# Mutating a minibinder against an N-acetyltransferase

The target is an N-acetyltransferase from Streptosporangiales, possibly one domain of the protein.

Target sequence: MRASDASQVLAIYQAGLDTGQASFETIAPSWEAFTAARLPHLRYVAADTGTGQVAGWVAASQVSARPVYAGVVEHSIYVHPGCQAHGIGRALLSAFIAAGEDAGVWTIQSGVFPENAASLALHQALGFRVVGTRERLGRHHGVWRDVLLIERRSDVTGA

Starting minibinder: MENQKYKVPVDEINLEKVREEVRKRLDSLIKDLDERVREEYRKALEEFLESDKDDEQVRAVEEDGSKVTLFLNRAIEDGYLHFGLALWRKR

Predicted complex (target, then binder):
Amino acid sequence: MRASDASQVLAIYQAGLDTGQASFETIAPSWEAFTAARLPHLRYVAADTGTGQVAGWVAASQVSARPVYAGVVEHSIYVHPGCQAHGIGRALLSAFIAAGEDAGVWTIQSGVFPENAASLALHQALGFRVVGTRERLGRHHGVWRDVLLIERRSDVTGA
Amino acid sequence: MENQKYKVPVDEINLEKVREEVRKRLDSLIKDLDERVREEYRKALEEFLESDKDDEQVRAVEEDGSKVTLFLNRAIEDGYLHFGLALWRKR
Repeated sequence: MRASDASQVLAIYQAGLDTGQASFETIAPSWEAFTAARLPHLRYVAADTGTGQVAGWVAASQVSARPVYAGVVEHSIYVHPGCQAHGIGRALLSAFIAAGEDAGVWTIQSGVFPENAASLALHQALGFRVVGTRERLGRHHGVWRDVLLIERRSDVTGA
Repeated sequence: MENQKYKVPVDEINLEKVREEVRKRLDSLIKDLDERVREEYRKALEEFLESDKDDEQVRAVEEDGSKVTLFLNRAIEDGYLHFGLALWRKR
């Protein structure tokens, strides 16, 4: 992921937020805020090599500054609304998992709305498990929403 | 969702030409929007092009009860000055 991808990354982010199923946020952050919160070596796009069109992105942030949790990240993955039937999410998440293991990541965590069945199915297909339900964690468009805490433990890093 | 791109080698920059090329790409991107919204986005682009420090701008406008959002960015990468423009309409 490069700075020249910013407009497409943020537009895809906004499209995901506009579904009401991706996050408590309603407005995509600035590029400055986006990059400040995410690890430079764990930010990827899937792009068409002929057109340069971004089909999706994945990025991770450190869960804790404590050294004992150095291999634990939280991630977000977003797919272009016109590309969702083409396996982009699976390819991107698979590549991200592999890159994370090469970088010393042993655990990937995320929060997913229970209503986001597509995201949950994608993550479970790649070895994520539901750790628990965080009940009515926040309000989103005037409605209290549950959040599933999902997590993947690597079989190779820190094994 | 629609996008436009423009890039120029940093050693070939002509500021007037760069601005004209970016304006053409905006006009192509927003061609199907109402005139009021197109004018709003042209103003947003001019503010962005006049800024000497901002690498992005985001402008949301309502059109016919729908939210339309323009995303603008610029970056210097691999010896090129890049401009990215993306347009998203909430359904």

All structures and binding outcomes here are computed, and none has been tested by experiment.

## Mutant 1

Gly84His/Trp88Gln is predicted to bind far more weakly than the starting binder, which remains the working design. On binder strand 4, Gly84 only grazes target Ser7, while Trp88 rests against target Gln14, Ala15 and Pro81 and hydrogen-bonds to Asp18. The mutant cannot be placed reliably. Glutamine may cover too little surface, or histidine may crowd the target.

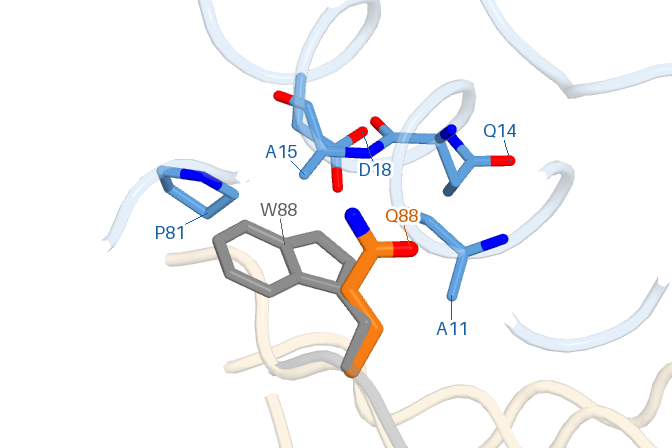
Trp88Gln overlaid on the earlier pose near target Gln14, Ala15, Asp18 and Pro81, with the old side chain gray, the new one orange and target residues blue. Only one of the repeated predictions is pictured each time, with dashes for its possible hydrogen bonds; only those that persist from model to model count as bonds in the text.

## Mutant 2

Asn73Trp/Glu77Lys/Lys90Asn is expected to reduce affinity sharply. On binder strand 3, Asn73 hydrogen-bonds to target Ala3 and Ser7, and Glu77 to the backbone of target Ala3 and Ser4. Binder Lys90 touches target Asp18. No dependable pose emerges, but a carboxylate suits the exposed amides at the start of a helix, and lysine cannot accept their hydrogen bonds.

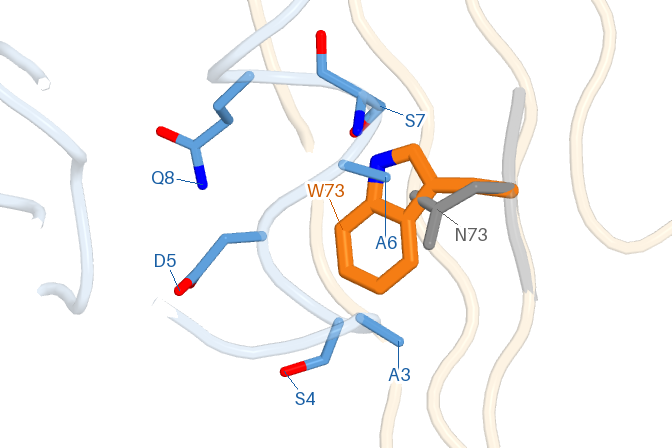
Asn73Trp overlaid on the earlier pose beside target Ala3, Ala6 and Ser7.

## Mutant 3

With Asn73Arg/Leu85Gln, predicted binding is weaker. Binder Leu85, on strand 4, has little contact with target Ser7, so suspicion falls on position 73, where arginine may be too long to reproduce asparagine's hydrogen bonds. The mutant's placement is too uncertain to confirm this.

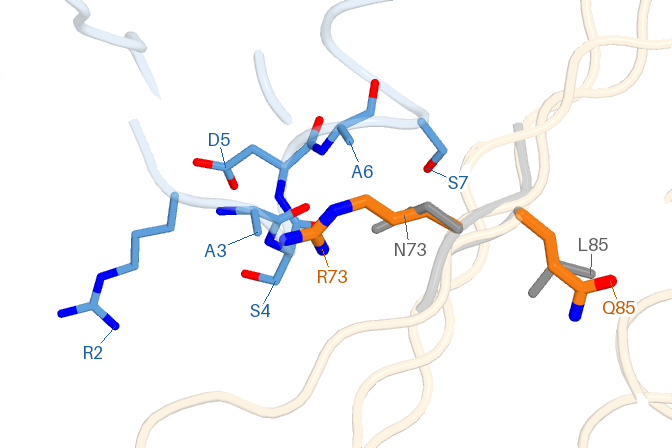
Asn73Arg/Leu85Gln overlaid on the earlier pose near target Ala3, Ala6 and Ser7.

## Mutant 4

Glu77Phe/Asp78Ala/Lys90Phe is predicted to be damaging. It removes the binder carboxylate that bonds to target Ala3 and Ser4, along with the salt bridge from loop residue Asp78 to target Arg2. It also offers target Asp18 a nonpolar ring. The pose is unresolved, and any of these mismatches could contribute.

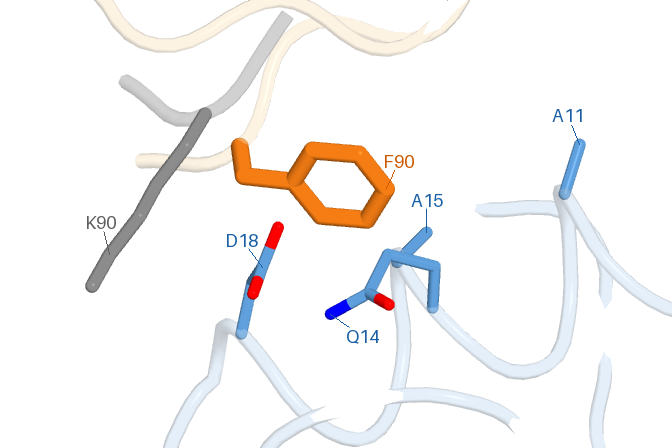
Lys90Phe overlaid on the earlier pose near target Gln14 and Asp18.

## Mutant 5

Asn3Asp/Lys67Arg is expected to enhance affinity and becomes the working design. On binder strand 1, Asp3 sits against target Gln8 as asparagine did. On strand 3, Lys67 merely brushed target Ile27, whereas Arg67 forms a salt bridge with target Asp18. That charge pair is a plausible source of the gain, though it is not tested alone.

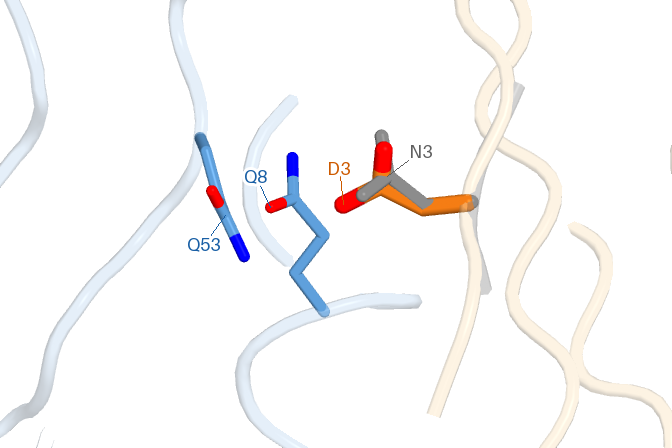
Asn3Asp beside target Gln8 and Gln53.

## Mutant 6

Asp3Glu/Arg67Glu gives stronger predicted binding, and both mutations carry forward. The longer Glu3 keeps its contact with target Gln8 and reaches a hydrogen bond with target His80. Glu67 has no lasting partner, so the salt bridge is evidently dispensable here. On binder strand 2, Asp55 takes over from Glu56 at target Trp31, and Gln57 bonds to the backbone of target Pro29. These gains may outweigh the loss.

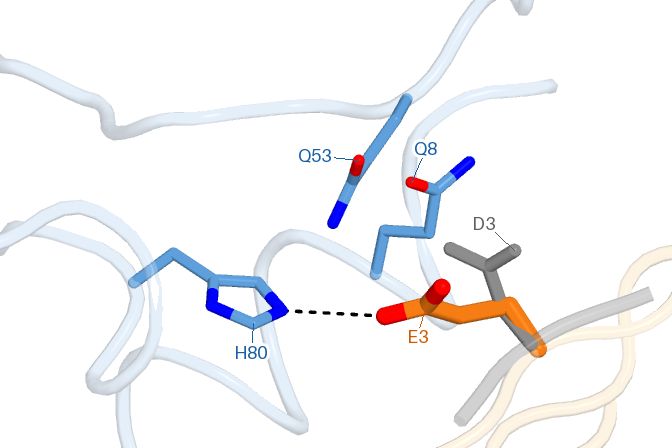
Asp3Glu with target Gln8, Gln53 and His80.

## Mutant 7

Ala86Arg/Lys90Glu is predicted to be severely damaging. Binder Ala86, on strand 4, lies against target Ser7, where arginine may not fit. Glutamate at 90 would put a negative charge beside target Asp18. Both explanations are inferences, since the model finds no convincing pose.

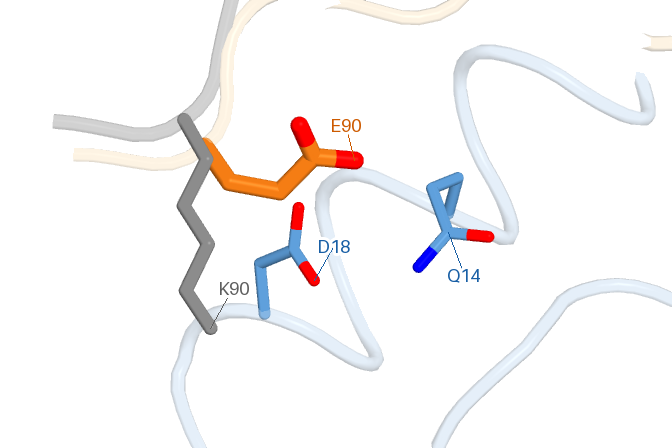
Lys90Glu overlaid on the earlier pose near target Gln14 and Asp18.

## Mutant 8

For Glu77Tyr/Lys90Arg, predicted binding is much weaker and the pose is uncertain. Arginine preserves the binder's positive charge near target Asp18. Tyrosine, however, is a poor substitute for the carboxylate bonded to target Ala3 and Ser4, making position 77 the likelier cause.

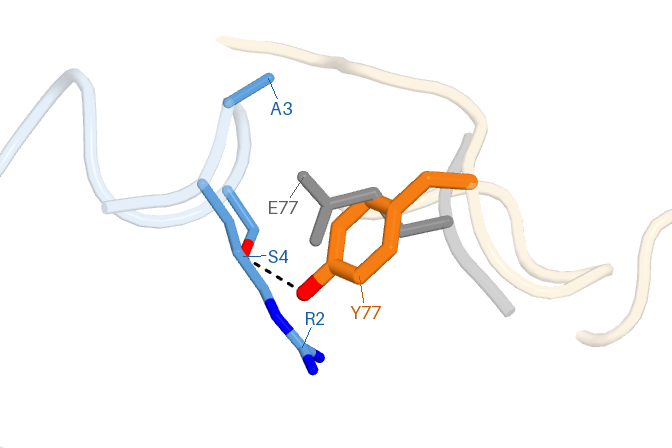
Glu77Tyr with target Arg2, Ala3 and Ser4.

## Mutant 9

Asp55Asn/Glu56Val is predicted to be advantageous and becomes the working design. Binder Asn55 still leans on target Trp31 but loses the backbone hydrogen bond, and neither residue at 56 holds a steady contact. Elsewhere, the backbones of binder Phe71, Asn73 and Gly84 gain hydrogen bonds to target Ser7, while binder Arg59 loses its bond to target Gln14. The local contacts do not explain the gain, though removing negative charge near target Glu32 might help.

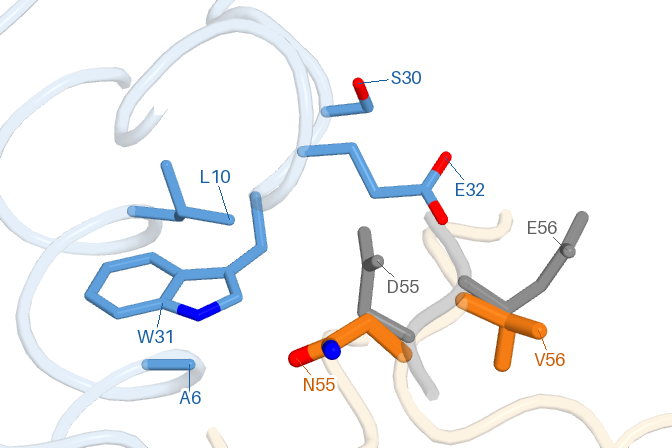
Asp55Asn/Glu56Val near target Ser30, Trp31 and Glu32.

## Mutant 10

Phe71Leu/His82Asn is expected to reduce affinity greatly. Binder Phe71, on strand 3, spreads over Ser7, Leu10, Ala11 and Gln14 of the target helix, and His82, on strand 4, meets target Ser4. Both replacements are smaller and may leave gaps, although no trustworthy pose is available to show it.

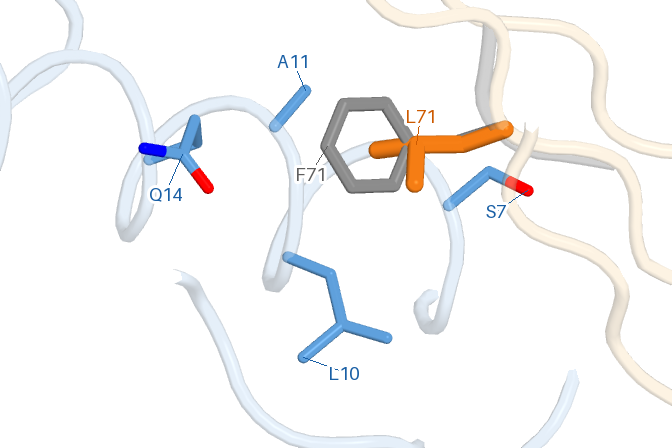
Phe71Leu overlaid on the earlier pose against target Ser7, Leu10, Ala11 and Gln14.

## Mutant 11

With Glu3Asn/Glu67Arg/Lys90His, predicted binding is stronger, and all three mutations enter the working design. Binder Asn3 keeps glutamate's contact with target Gln8 and its hydrogen bond to Gln53, but not the one to His80. Arg67 restores the salt bridge to target Asp18, which His90 touches as lysine did. Binder Arg59 regains target Gln14, while the recently gained backbone bonds to target Ser7 disappear. Better pairing around Asp18 and Gln14 may account for the improvement.

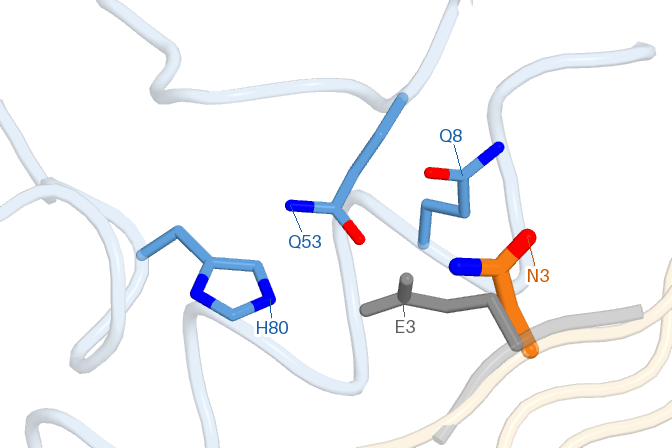
Glu3Asn with target Gln8, Gln53 and His80.

## Mutant 12

Met1Phe/Asn3Ile/Ala75Val is predicted to be highly damaging. The binder's flexible Met1 nestles among target Ala11, Ile12, His80 and Pro81, and Ala75, on strand 3, sits against target Ala3 and Ser4. Stiffer, bulkier replacements may fit poorly, and Ile3 cannot hydrogen-bond to target Gln53 through its side chain. Without a credible pose, these remain possibilities.

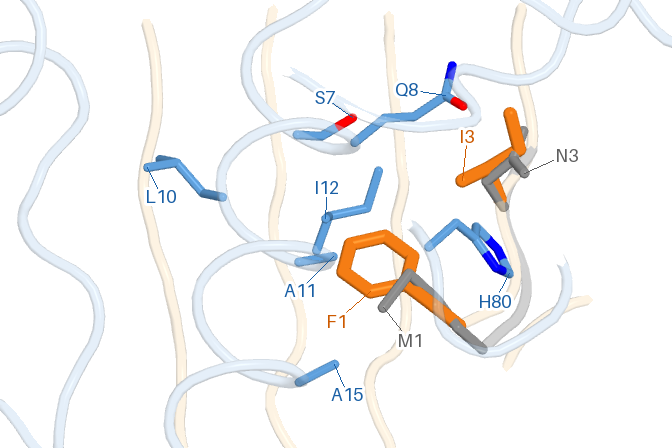
Met1Phe/Asn3Ile overlaid on the earlier pose near target Gln8, Ala11, Ile12 and His80.

## Mutant 13

Arg59Glu/Phe71Tyr makes predicted binding far weaker, with no settled pose. Binder Arg59, on strand 2, hydrogen-bonds to target Gln14 and lies along Ile27, and glutamate is shorter and oppositely charged. Tyrosine at 71 may push a hydroxyl into the close packing around target Leu10.

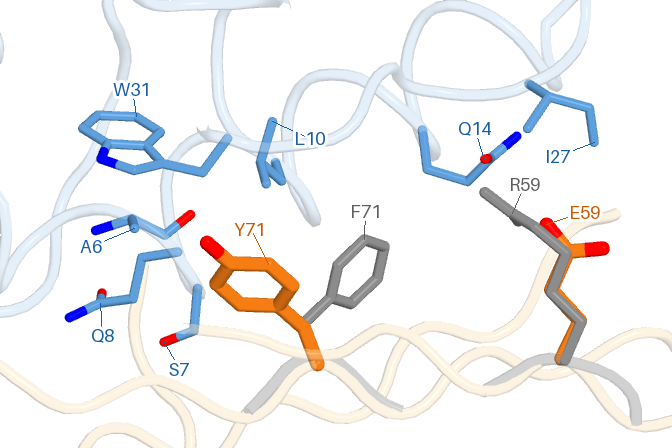
Arg59Glu/Phe71Tyr overlaid on the earlier pose near target Leu10, Gln14 and Ile27.

## Mutant 14

Asn73Gln/Glu77Asn/His82Gln is expected to reduce affinity steeply. All three binder positions stay polar, yet the mutant cannot be positioned with confidence. The hydrogen bonds to target Ala3, Ser4 and Ser7 probably depend on exact reach, and the mutations lengthen residue 73 while shortening and neutralizing residue 77.

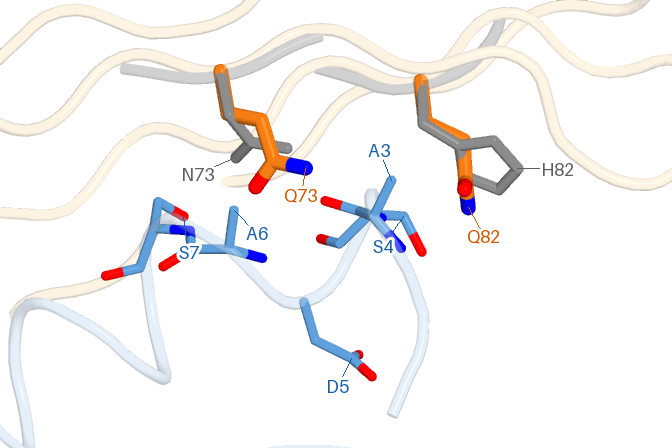
Asn73Gln/His82Gln overlaid on the earlier pose near target Ala3, Ser4 and Ser7.

## Mutant 15

Ala75Gly/His82Phe brings a large drop in predicted binding. Binder Gly75 gives up alanine's contacts with target Ala3 and Ser4, although Phe82 now touches both. Binder Asn73 loses its bond to the target Ser7 backbone, and Glu77 no longer packs against target Ser4. The new ring apparently fails to compensate and may itself disturb these neighbors.

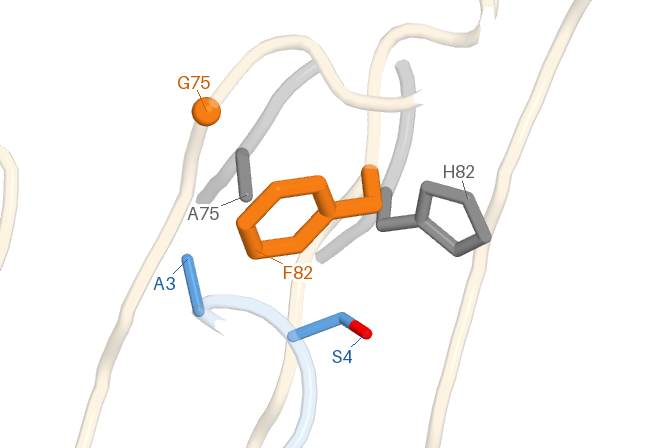
Ala75Gly/His82Phe beside target Ala3 and Ser4.

## Mutant 16

Gln57Ile/Trp88Asn is predicted to be very damaging. Binder Ile57 loses the hydrogen bond to the target Pro29 backbone and only skims that loop. Asn88 touches target Ala11 and bonds to its backbone, but abandons tryptophan's contacts with Gln14, Ala15, Asp18 and Pro81. Binder Met1 also slips off target Pro81, and binder Asp54 approaches the like-charged target Glu32. As in mutant 1, a small amide seems unable to replace the broad indole ring.

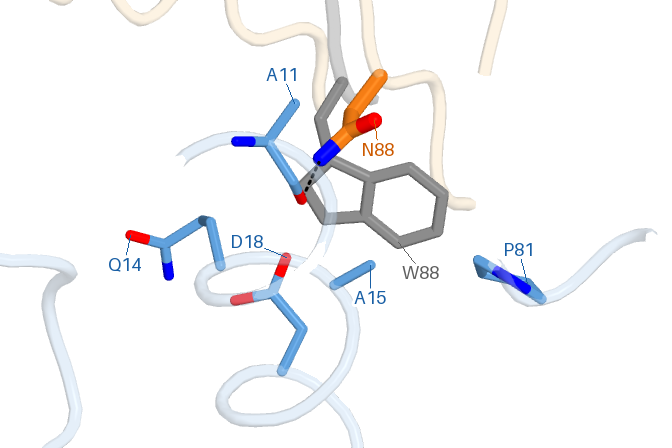
Trp88Asn with target Ala11, Gln14, Ala15, Asp18 and Pro81.

## Mutant 17

For Arg67Lys/Ala86Arg, predicted binding is much weaker and no reliable pose is found. Lysine may forfeit the salt bridge to target Asp18, but earlier working designs managed without it. Binder Arg86, shared with mutant 7, is the stronger suspect because it probably crowds target Ser7.

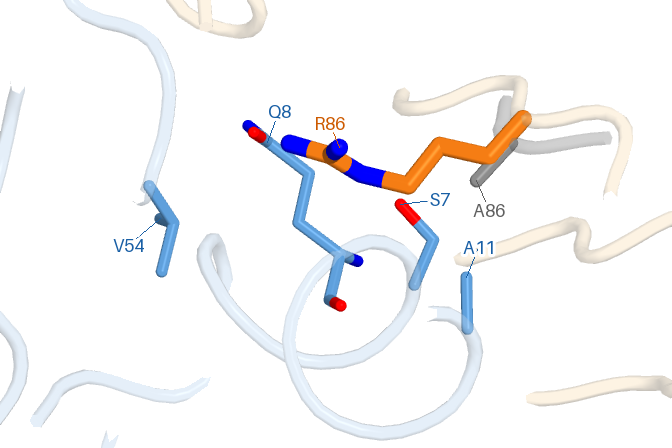
Ala86Arg overlaid on the earlier pose near target Ser7, Gln8 and Ala11.

## What the target wants from a binder

The best design is mutant 11, with a confidently modelled interface and far stronger predicted binding than the start. Its net mutations are Asp55Asn/Glu56Val/Lys67Arg/Lys90His.

Final sequence: MENQKYKVPVDEINLEKVREEVRKRLDSLIKDLDERVREEYRKALEEFLESDKDNVQVRAVEEDGSRVTLFLNRAIEDGYLHFGLALWRHR

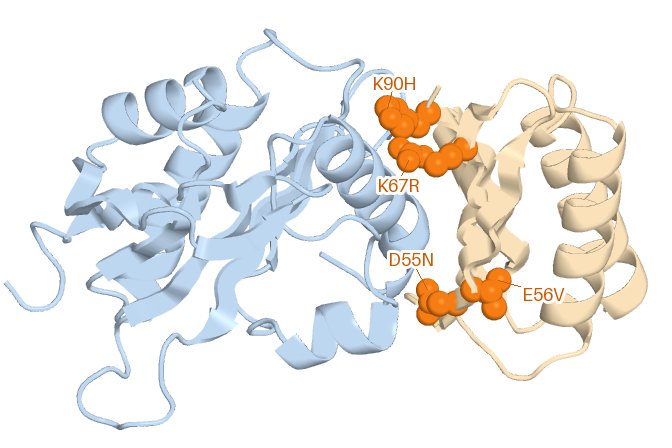
The final complex, with the target pale blue, the binder pale orange and side chains that differ from the start as orange spheres.

Every mutant combines mutations, so lessons about single positions are inferences. The predictions favor a binder sheet laid against the target's first helix. At the start of that helix, they favor binder Asn73 and Glu77 for hydrogen bonds to target Ala3, Ser4 and Ser7, with Asp78 pairing with target Arg2 and His82 against target Ser4. Further along, the binder's Phe71 and Trp88 supply broad aromatic surfaces, Met1 supplies flexible packing, and alanine suits the close contacts at 75 and 86.

Around the edges, the predictions favor polar residues at binder positions 3 and 57, Arg59 for target Gln14, and Arg67 with His90 beside target Asp18. Positions 3, 55, 56 and 67 leave the most room for variation. They disfavor losing the carboxylate at 77, lengthening residue 73, shrinking either aromatic anchor, or placing a bulky side chain at 86.